# Reviewing a minibinder against an archaeal DUF2203 protein

A tyrosine on one of the target's helices was the landmark of this site, with several nonpolar side chains of the starting binder gathered around it. The target was a DUF2203 domain-containing protein from Archaea, possibly a single domain of it, and the binder had 65 residues. Every structure and outcome here reflects a computer prediction of the interface, not a laboratory measurement.

Target sequence: MTRVYFSVQEANDLIKKIKPQVDKLFELNEQLHLLDNTKIEFDDDSTKSFLLEVELNKNFHEKNVELYTLLGDLIEQGCIVRDLDKMEINFYSKHDKKEILLCWKPSEEQILYWHYLGEDPEKKKSVKQLREEKIDALKKLV

Starting binder: MKISLEEIKEILENGNKEEISKLLSNFSSLESFFKYLFDFEEEGEIDQAEAAKYIKKIAKFYKEQ

Predicted starting complex, target first:
Amino acid sequence: MTRVYFSVQEANDLIKKIKPQVDKLFELNEQLHLLDNTKIEFDDDSTKSFLLEVELNKNFHEKNVELYTLLGDLIEQGCIVRDLDKMEINFYSKHDKKEILLCWKPSEEQILYWHYLGEDPEKKKSVKQLREEKIDALKKLV
Amino acid sequence: MKISLEEIKEILENGNKEEISKLLSNFSSLESFFKYLFDFEEEGEIDQAEAAKYIKKIAKFYKEQ
């Protein structure tokens, strides 16, 4: 199996293209949570309540189909989405011969953070650090 | 009871409607199934193209229900 790795620049180029799709993905997830909570609140056996419940269940089904179709399309393009509720997209990359995850939230205009694969995501580091370490390494060559 | 990646691949690639439905019934939700699948991708047992194919196959199956 061949994993696809992105540079920070390649990931920044891709997120400009996919931002509308990512915004839609997380919007669908929020709508599904709202619909799920609404289903719990309808416990009335009137004809009106029954018809509303049927329509809400159809809507829930359709949004699930749409969400997972879109998720598959994003994964094909290299996106990693492990937890839809975090509203975060990751990309595989490399730093110092080790695998890292580039971290992007759609509220941000570019990749700002990264962490080592398998490391606690709360220990994310700034992409600025990657640039500074690369510059330091080049200085040692001179 | 855990389901092997080989069994998941066989059912999703070659299984009929009833076999796919039975596979999915082993999971509390589509979300839990996809998280199980993502673990295989993170471990390198499948790549992202394969994961995307399986996720889309499930979405299409669910749409046709």

The binder engaged through its third and fourth helices. Its L30, F34, I55 and A59 lay against that tyrosine, target Y68, while its E41, E42 and Q48 met a region formed by target R3, G78, C79, R82 and Y92. Binder K56 formed salt bridges with target D73 and E76. Each design mutated the working design, meaning the best binder so far, which at first was the starting sequence.

## 1. I55N + Y62K

I55N + Y62K gave a far poorer predicted binder, with no reliable placement on the target. In helix 4, I55 had rested on target Y68, while Y62 had lain against target H61 and made a backbone hydrogen bond to it. A polar amide and a flexible cation probably replaced that packing badly, though their effects could not be separated.

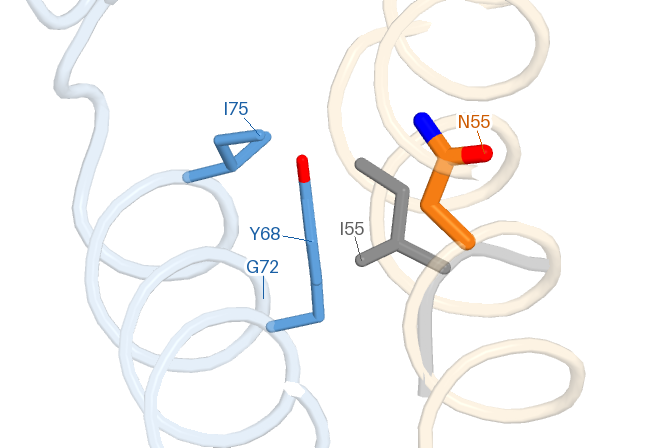
I55N laid onto the earlier design's pose, with the old side chain gray, the new one orange and target Y68, G72 and I75 blue. In every panel, a dashed line is a polar contact in that particular model; the description keeps to bonds found in a majority of the models.

## 2. Q48K

With Q48K, the modelled interface deteriorated sharply, and the binder's position became uncertain. This helix 4 glutamine had nestled among target I75, G78 and Y92, hydrogen bonding to the backbone of G78 and C79. An amide can both donate and accept hydrogen bonds. Lysine can only donate, and its extra length and charge probably suited the niche poorly.

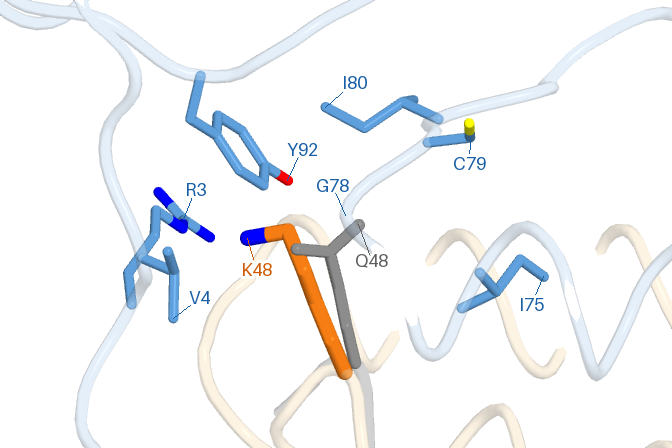
Q48K overlaid on the earlier pose, among target I75, G78, C79 and Y92.

## 3. D47T

D47T left the modelled interaction about the same and was not kept. The loop aspartate had only grazed target M1 and T2, and threonine grazed T2, so there was apparently little to lose. Binder E41 also gave up its salt bridge to target R82 without evident cost.

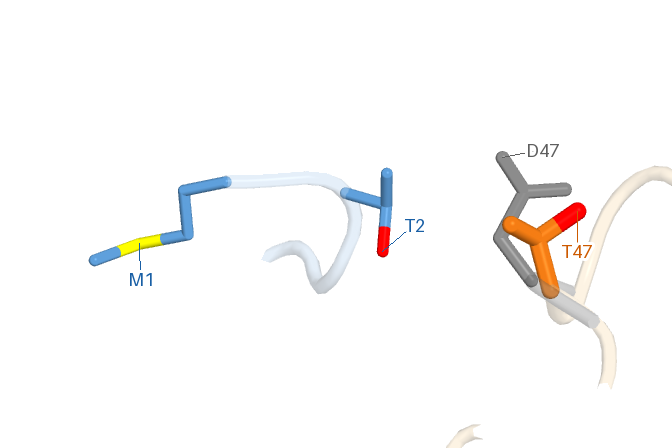
D47T beside target M1 and T2.

## 4. I55V

I55V improved the modelled interface, and this variant became the working design. In helix 4, isoleucine had contacted target Y68, whereas valine met L71 and G72 as well. Valine is also branched and nonpolar but has one carbon fewer, which may have let the helices settle closer. The gain came although binder F38 and E41 lost their respective packing and salt bridge with target R82.

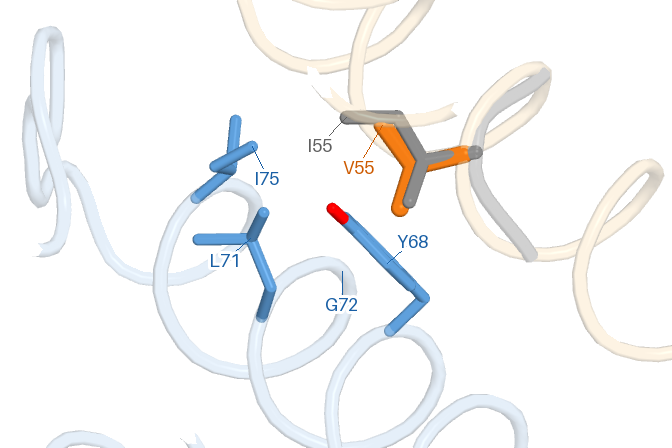
I55V facing target Y68, L71, G72 and I75.

## 5. Q48E + Y62K

The Q48E + Y62K design was predicted to bind far more weakly and had no dependable pose. Glutamate has glutamine's shape, but when charged it cannot donate hydrogen bonds, a likely problem beside the backbone of target G78 and C79. Y62K also removed the ring that had rested on target H61, so either mutation could have contributed.

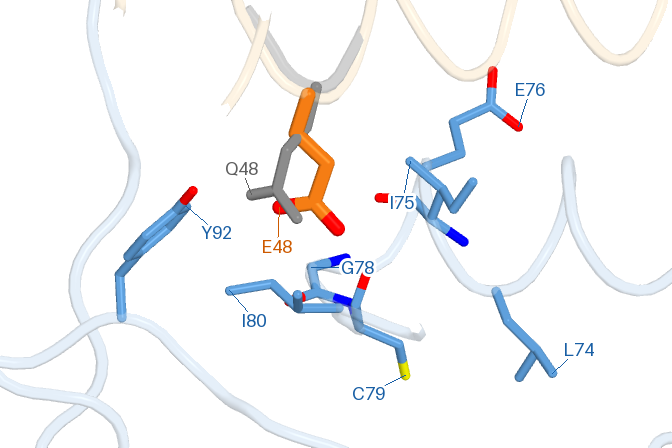
Q48E placed on the earlier pose, near target I75, G78, C79 and Y92.

## 6. E41D + I46Y

The modelled interaction got weaker with E41D + I46Y. In helix 3, E41 had made a backbone hydrogen bond to target R3 and both touched and hydrogen bonded to target Y92. The shorter aspartate paired with target R82 instead, while the new loop tyrosine leaned on Y92, where isoleucine had only brushed target M1. Binder E42 lost its hold on target R3, R82 and L117, and new contacts from binder F40 and Q48 apparently did not compensate.

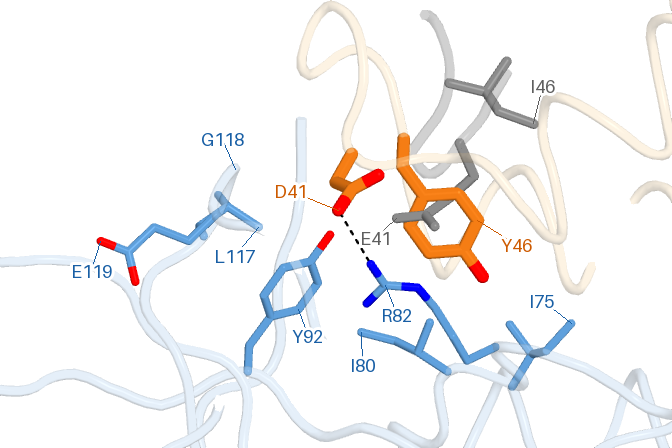
E41D + I46Y, with the old binder laid onto the new pose, near target I80, R82, Y92 and L117.

## 7. D47W

D47W made a much poorer predicted binder, one that could not be placed with confidence. In the working design, this loop aspartate lay against target M1. Since threonine had been tolerated earlier, tryptophan's bulk was a likelier cause than the loss of charge.

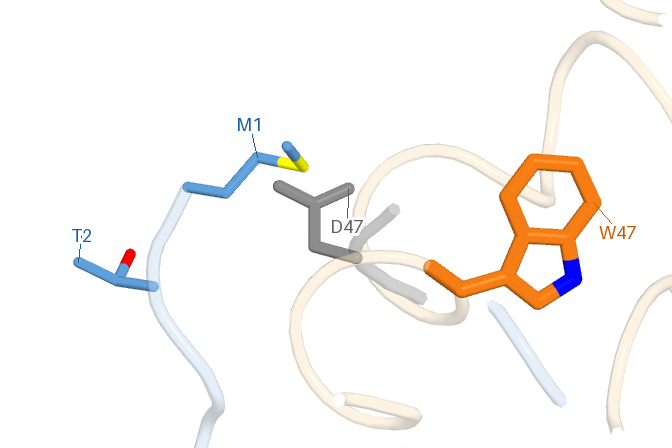
D47W superimposed on the earlier pose, next to target M1 and T2.

## 8. V55K + K63D

Under V55K + K63D, the modelled interface deteriorated severely and no trustworthy pose emerged. Both sat in helix 4, V55 against target Y68, L71 and G72, and K63 against target V65. Burying lysine's charge in the nonpolar patch would probably be costly, and aspartate offers V65 less hydrocarbon than lysine does. Neither mutation was tested alone.

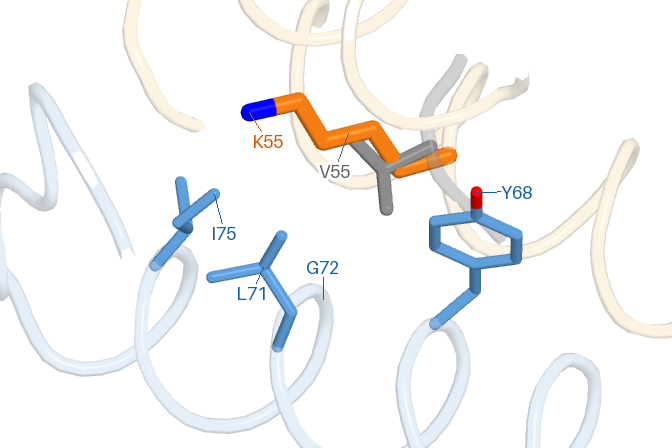
V55K with target Y68, L71, G72 and I75.

## 9. D39E + E50V

Predicted binding held about level with D39E + E50V, and the working design stayed as it was. D39 in helix 3 had formed a salt bridge with target R82, and E50 in helix 4 had touched target M1, but neither replacement kept a consistent contact. Those interactions may have been dispensable, or offset by the return of binder E41's salt bridge to R82.

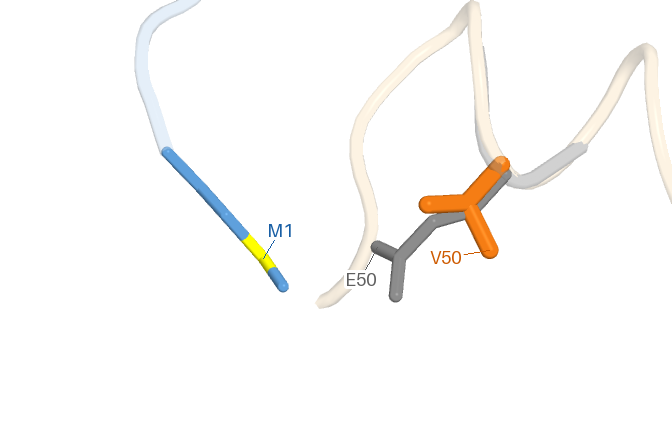
E50V near target M1.

## 10. Q48E + E50Q

Q48E + E50Q made the modelled interaction far weaker, leaving the pose unresolved. Position 50 had just lost its contact with target M1 without net harm, so suspicion fell on Q48E. As in design 5, a carboxylate probably could not replace the amide's hydrogen bonds to the backbone of target G78 and C79.

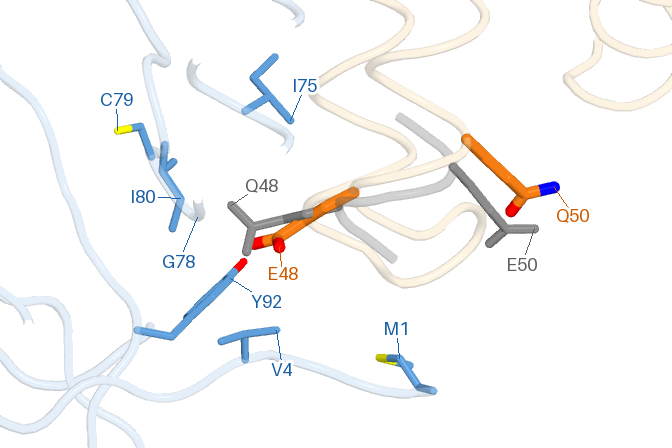
Q48E + E50Q with target M1, G78, C79 and Y92.

## 11. F34L + K35R

F34L + K35R yielded a comparable predicted binder and was not carried forward. In helix 3, leucine exchanged phenylalanine's contact with target Y68 for L71, R82 and L84. Arginine formed a salt bridge with target D83, which lysine had scarcely reached. These gains may have been cancelled by lost hydrogen bonds, from binder Q48 to target C79 and from binder Y62 to target H61.

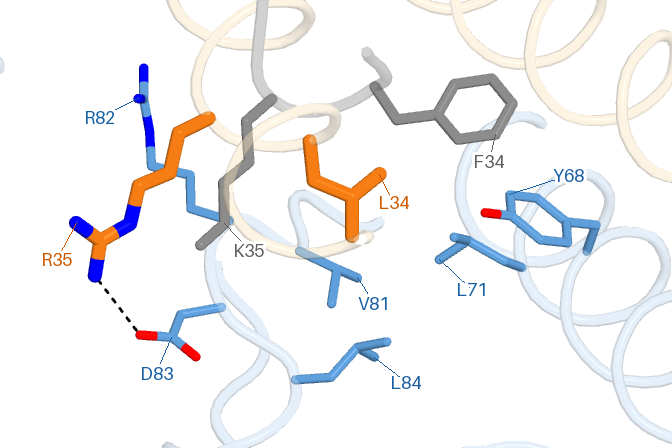
F34L + K35R among target Y68, L71, R82, D83 and L84.

## 12. E41Q

With E41Q alone, the binder was predicted to bind much more weakly. Glutamate had hydrogen bonded to target Y92 and, through a backbone bond, to R3, while glutamine merely skimmed those residues and I80. Binder Q48 also slipped off Y92. Because glutamate and glutamine are nearly the same size, the carboxylate, a stronger hydrogen bond acceptor, was probably what mattered.

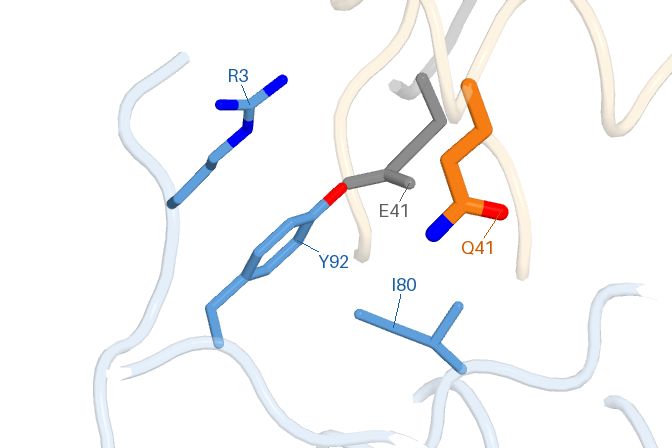
E41Q beside target R3, I80 and Y92.

## 13. L30V + K56A

The modelled interface deteriorated greatly with L30V + K56A. Valine in helix 3 kept the contact with target Y68 and added L67. Alanine in helix 4, however, lost lysine's packing on target G72 and D73 and its salt bridges to D73 and E76. That seemed the likelier cause, although the mutations came together and binder Q48 and Y62 lost hydrogen bonds too.

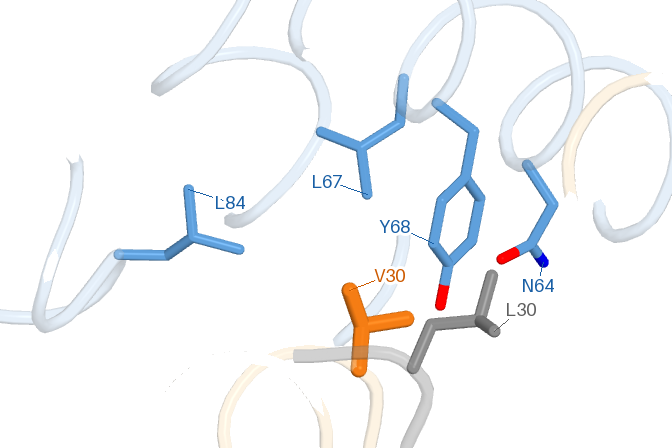
L30V, with the old binder laid onto the new pose, near target N64, L67, Y68 and L84.

## 14. K56L

K56L weakened the modelled interaction. Leucine lay against target T69 and G72 but could not pair with the acidic D73 and E76. Together with design 13, this suggested that nonpolar contact was an incomplete substitute for a positive charge at this point on helix 4.

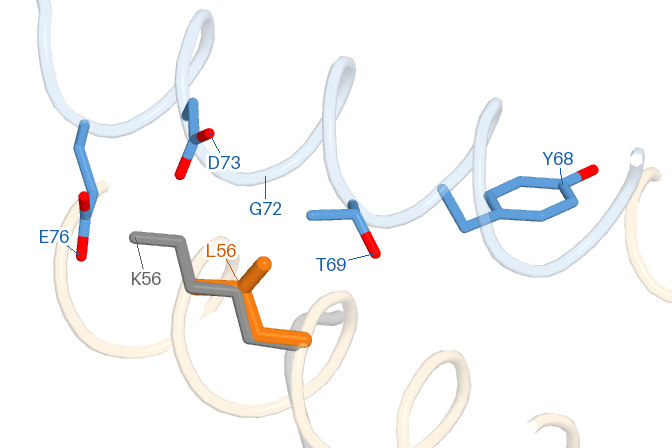
K56L opposite target T69, G72, D73 and E76.

## 15. E41I + E50I

E41I + E50I produced a far poorer predicted binder. I41 made only glancing contact with target R3 and Y92, and I50 no longer held target M1. Binder Q48 again lost Y92. Given the tolerance for valine at 50 in design 9, the missing glutamate at 41 was the more plausible cause, since isoleucine's side chain cannot hydrogen bond.

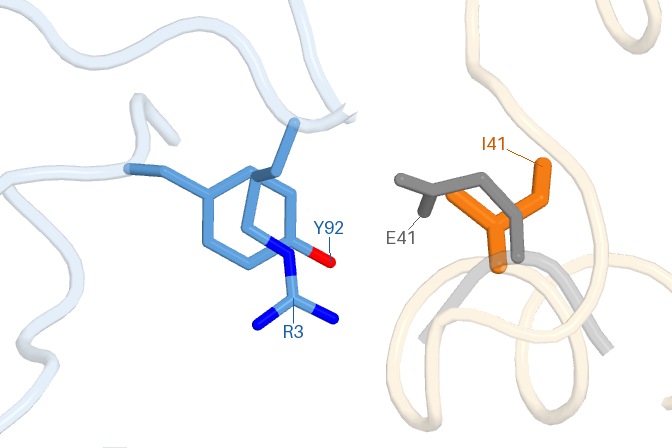
E41I next to target R3 and Y92.

## 16. E41L

After E41L, the modelled interaction was much weaker. Leucine made a backbone hydrogen bond to target Y92 but lost the one to R3, and binder Q48 lost its packing on target G78 and its bond to C79. New contacts elsewhere, including a salt bridge from binder K35 to target D83, did not make up the difference. Glutamate at 41 may have helped keep Q48 seated.

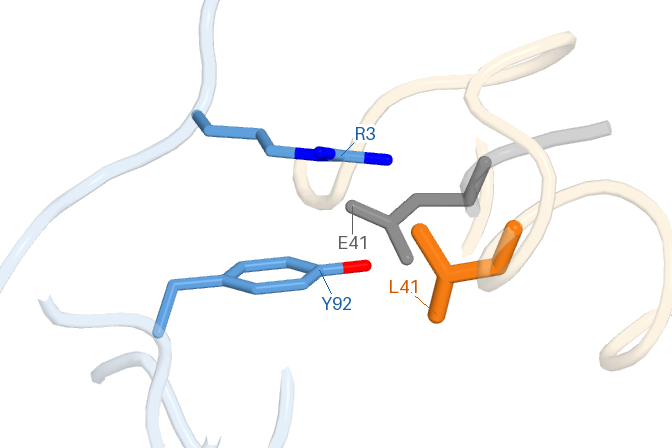
E41L with target R3 and Y92.

## 17. L30I + Y62L

The L30I + Y62L variant was predicted to bind more tightly and became the working design. I30 in helix 3 still rested on target Y68. L62 in helix 4 retained the backbone hydrogen bond to target H61 without tyrosine's packing, and binder A52 lost contact with target G72. These contacts did not explain the gain, and neither mutation could be credited alone.

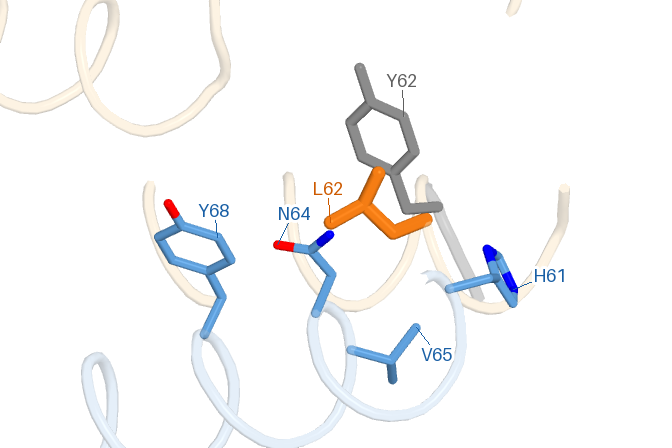
Y62L near target H61, N64, V65 and Y68.

## 18. G44K

G44K caused the modelled interface to deteriorate steeply. The loop glycine had lain just within reach of target M1 and R3, whereas lysine pressed against R3, bringing like charges together. Binder E41 lost its hydrogen bond to target Y92, and binder F34 shifted from target Y68 to L71 and V81. Repulsion was a plausible cause, as was the loss of glycine's backbone freedom.

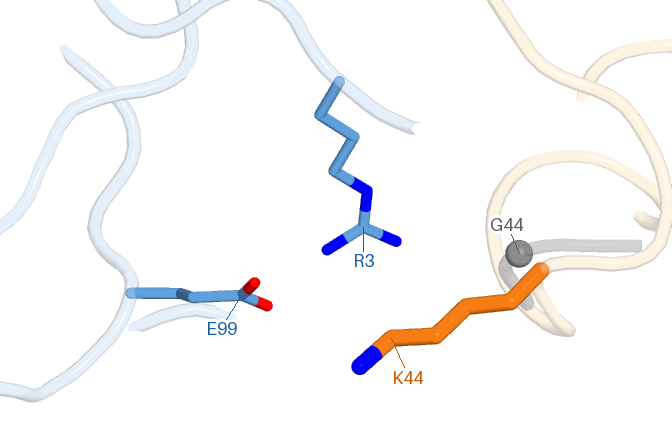
G44K with target R3 and E99.

## The final design and what the target wants

The best design overall was design 17, which carried L30I + I55V + Y62L. It was a better predicted binder than the start, and its interface was modelled with confidence.

Final binder: MKISLEEIKEILENGNKEEISKLLSNFSSIESFFKYLFDFEEEGEIDQAEAAKYVKKIAKFLKEQ

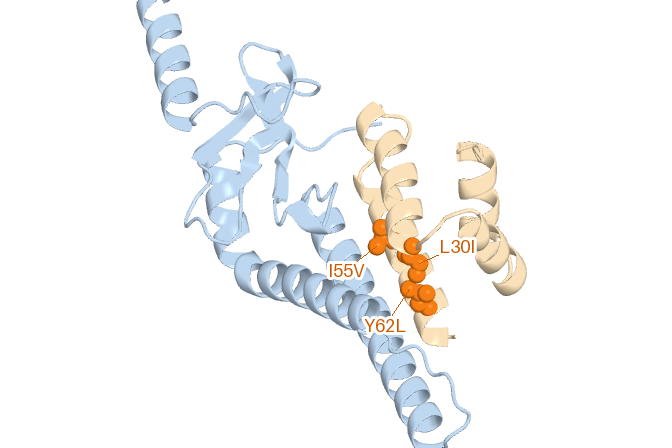
The whole final complex, with the target pale blue, the binder pale orange and the side chains of L30I, I55V and Y62L as orange spheres.

Around target Y68, the predictions favored nonpolar side chains at binder positions 30, 34, 55 and 59. Valine at 55, which also reached target L71 and G72, was the only gain traced to a single mutation. Isoleucine at 30 and leucine at 62 were favored as a pair.

The polar contacts appeared more exacting. The predictions favored glutamate at binder 41 for target R3 and Y92, glutamine at 48 for the backbone of target G78 and C79, and lysine at 56 for target D73 and E76. Every design that replaced any of these fared worse, even with a closely related side chain. Binder positions 34, 35, 39, 47 and 50 accepted some changes without net benefit.

The predictions argued against a bulky residue at binder 47 and a positive charge at 44 beside target R3. On the less direct evidence of paired mutations, they also argued against polar or charged side chains at 55 and lysine at 62.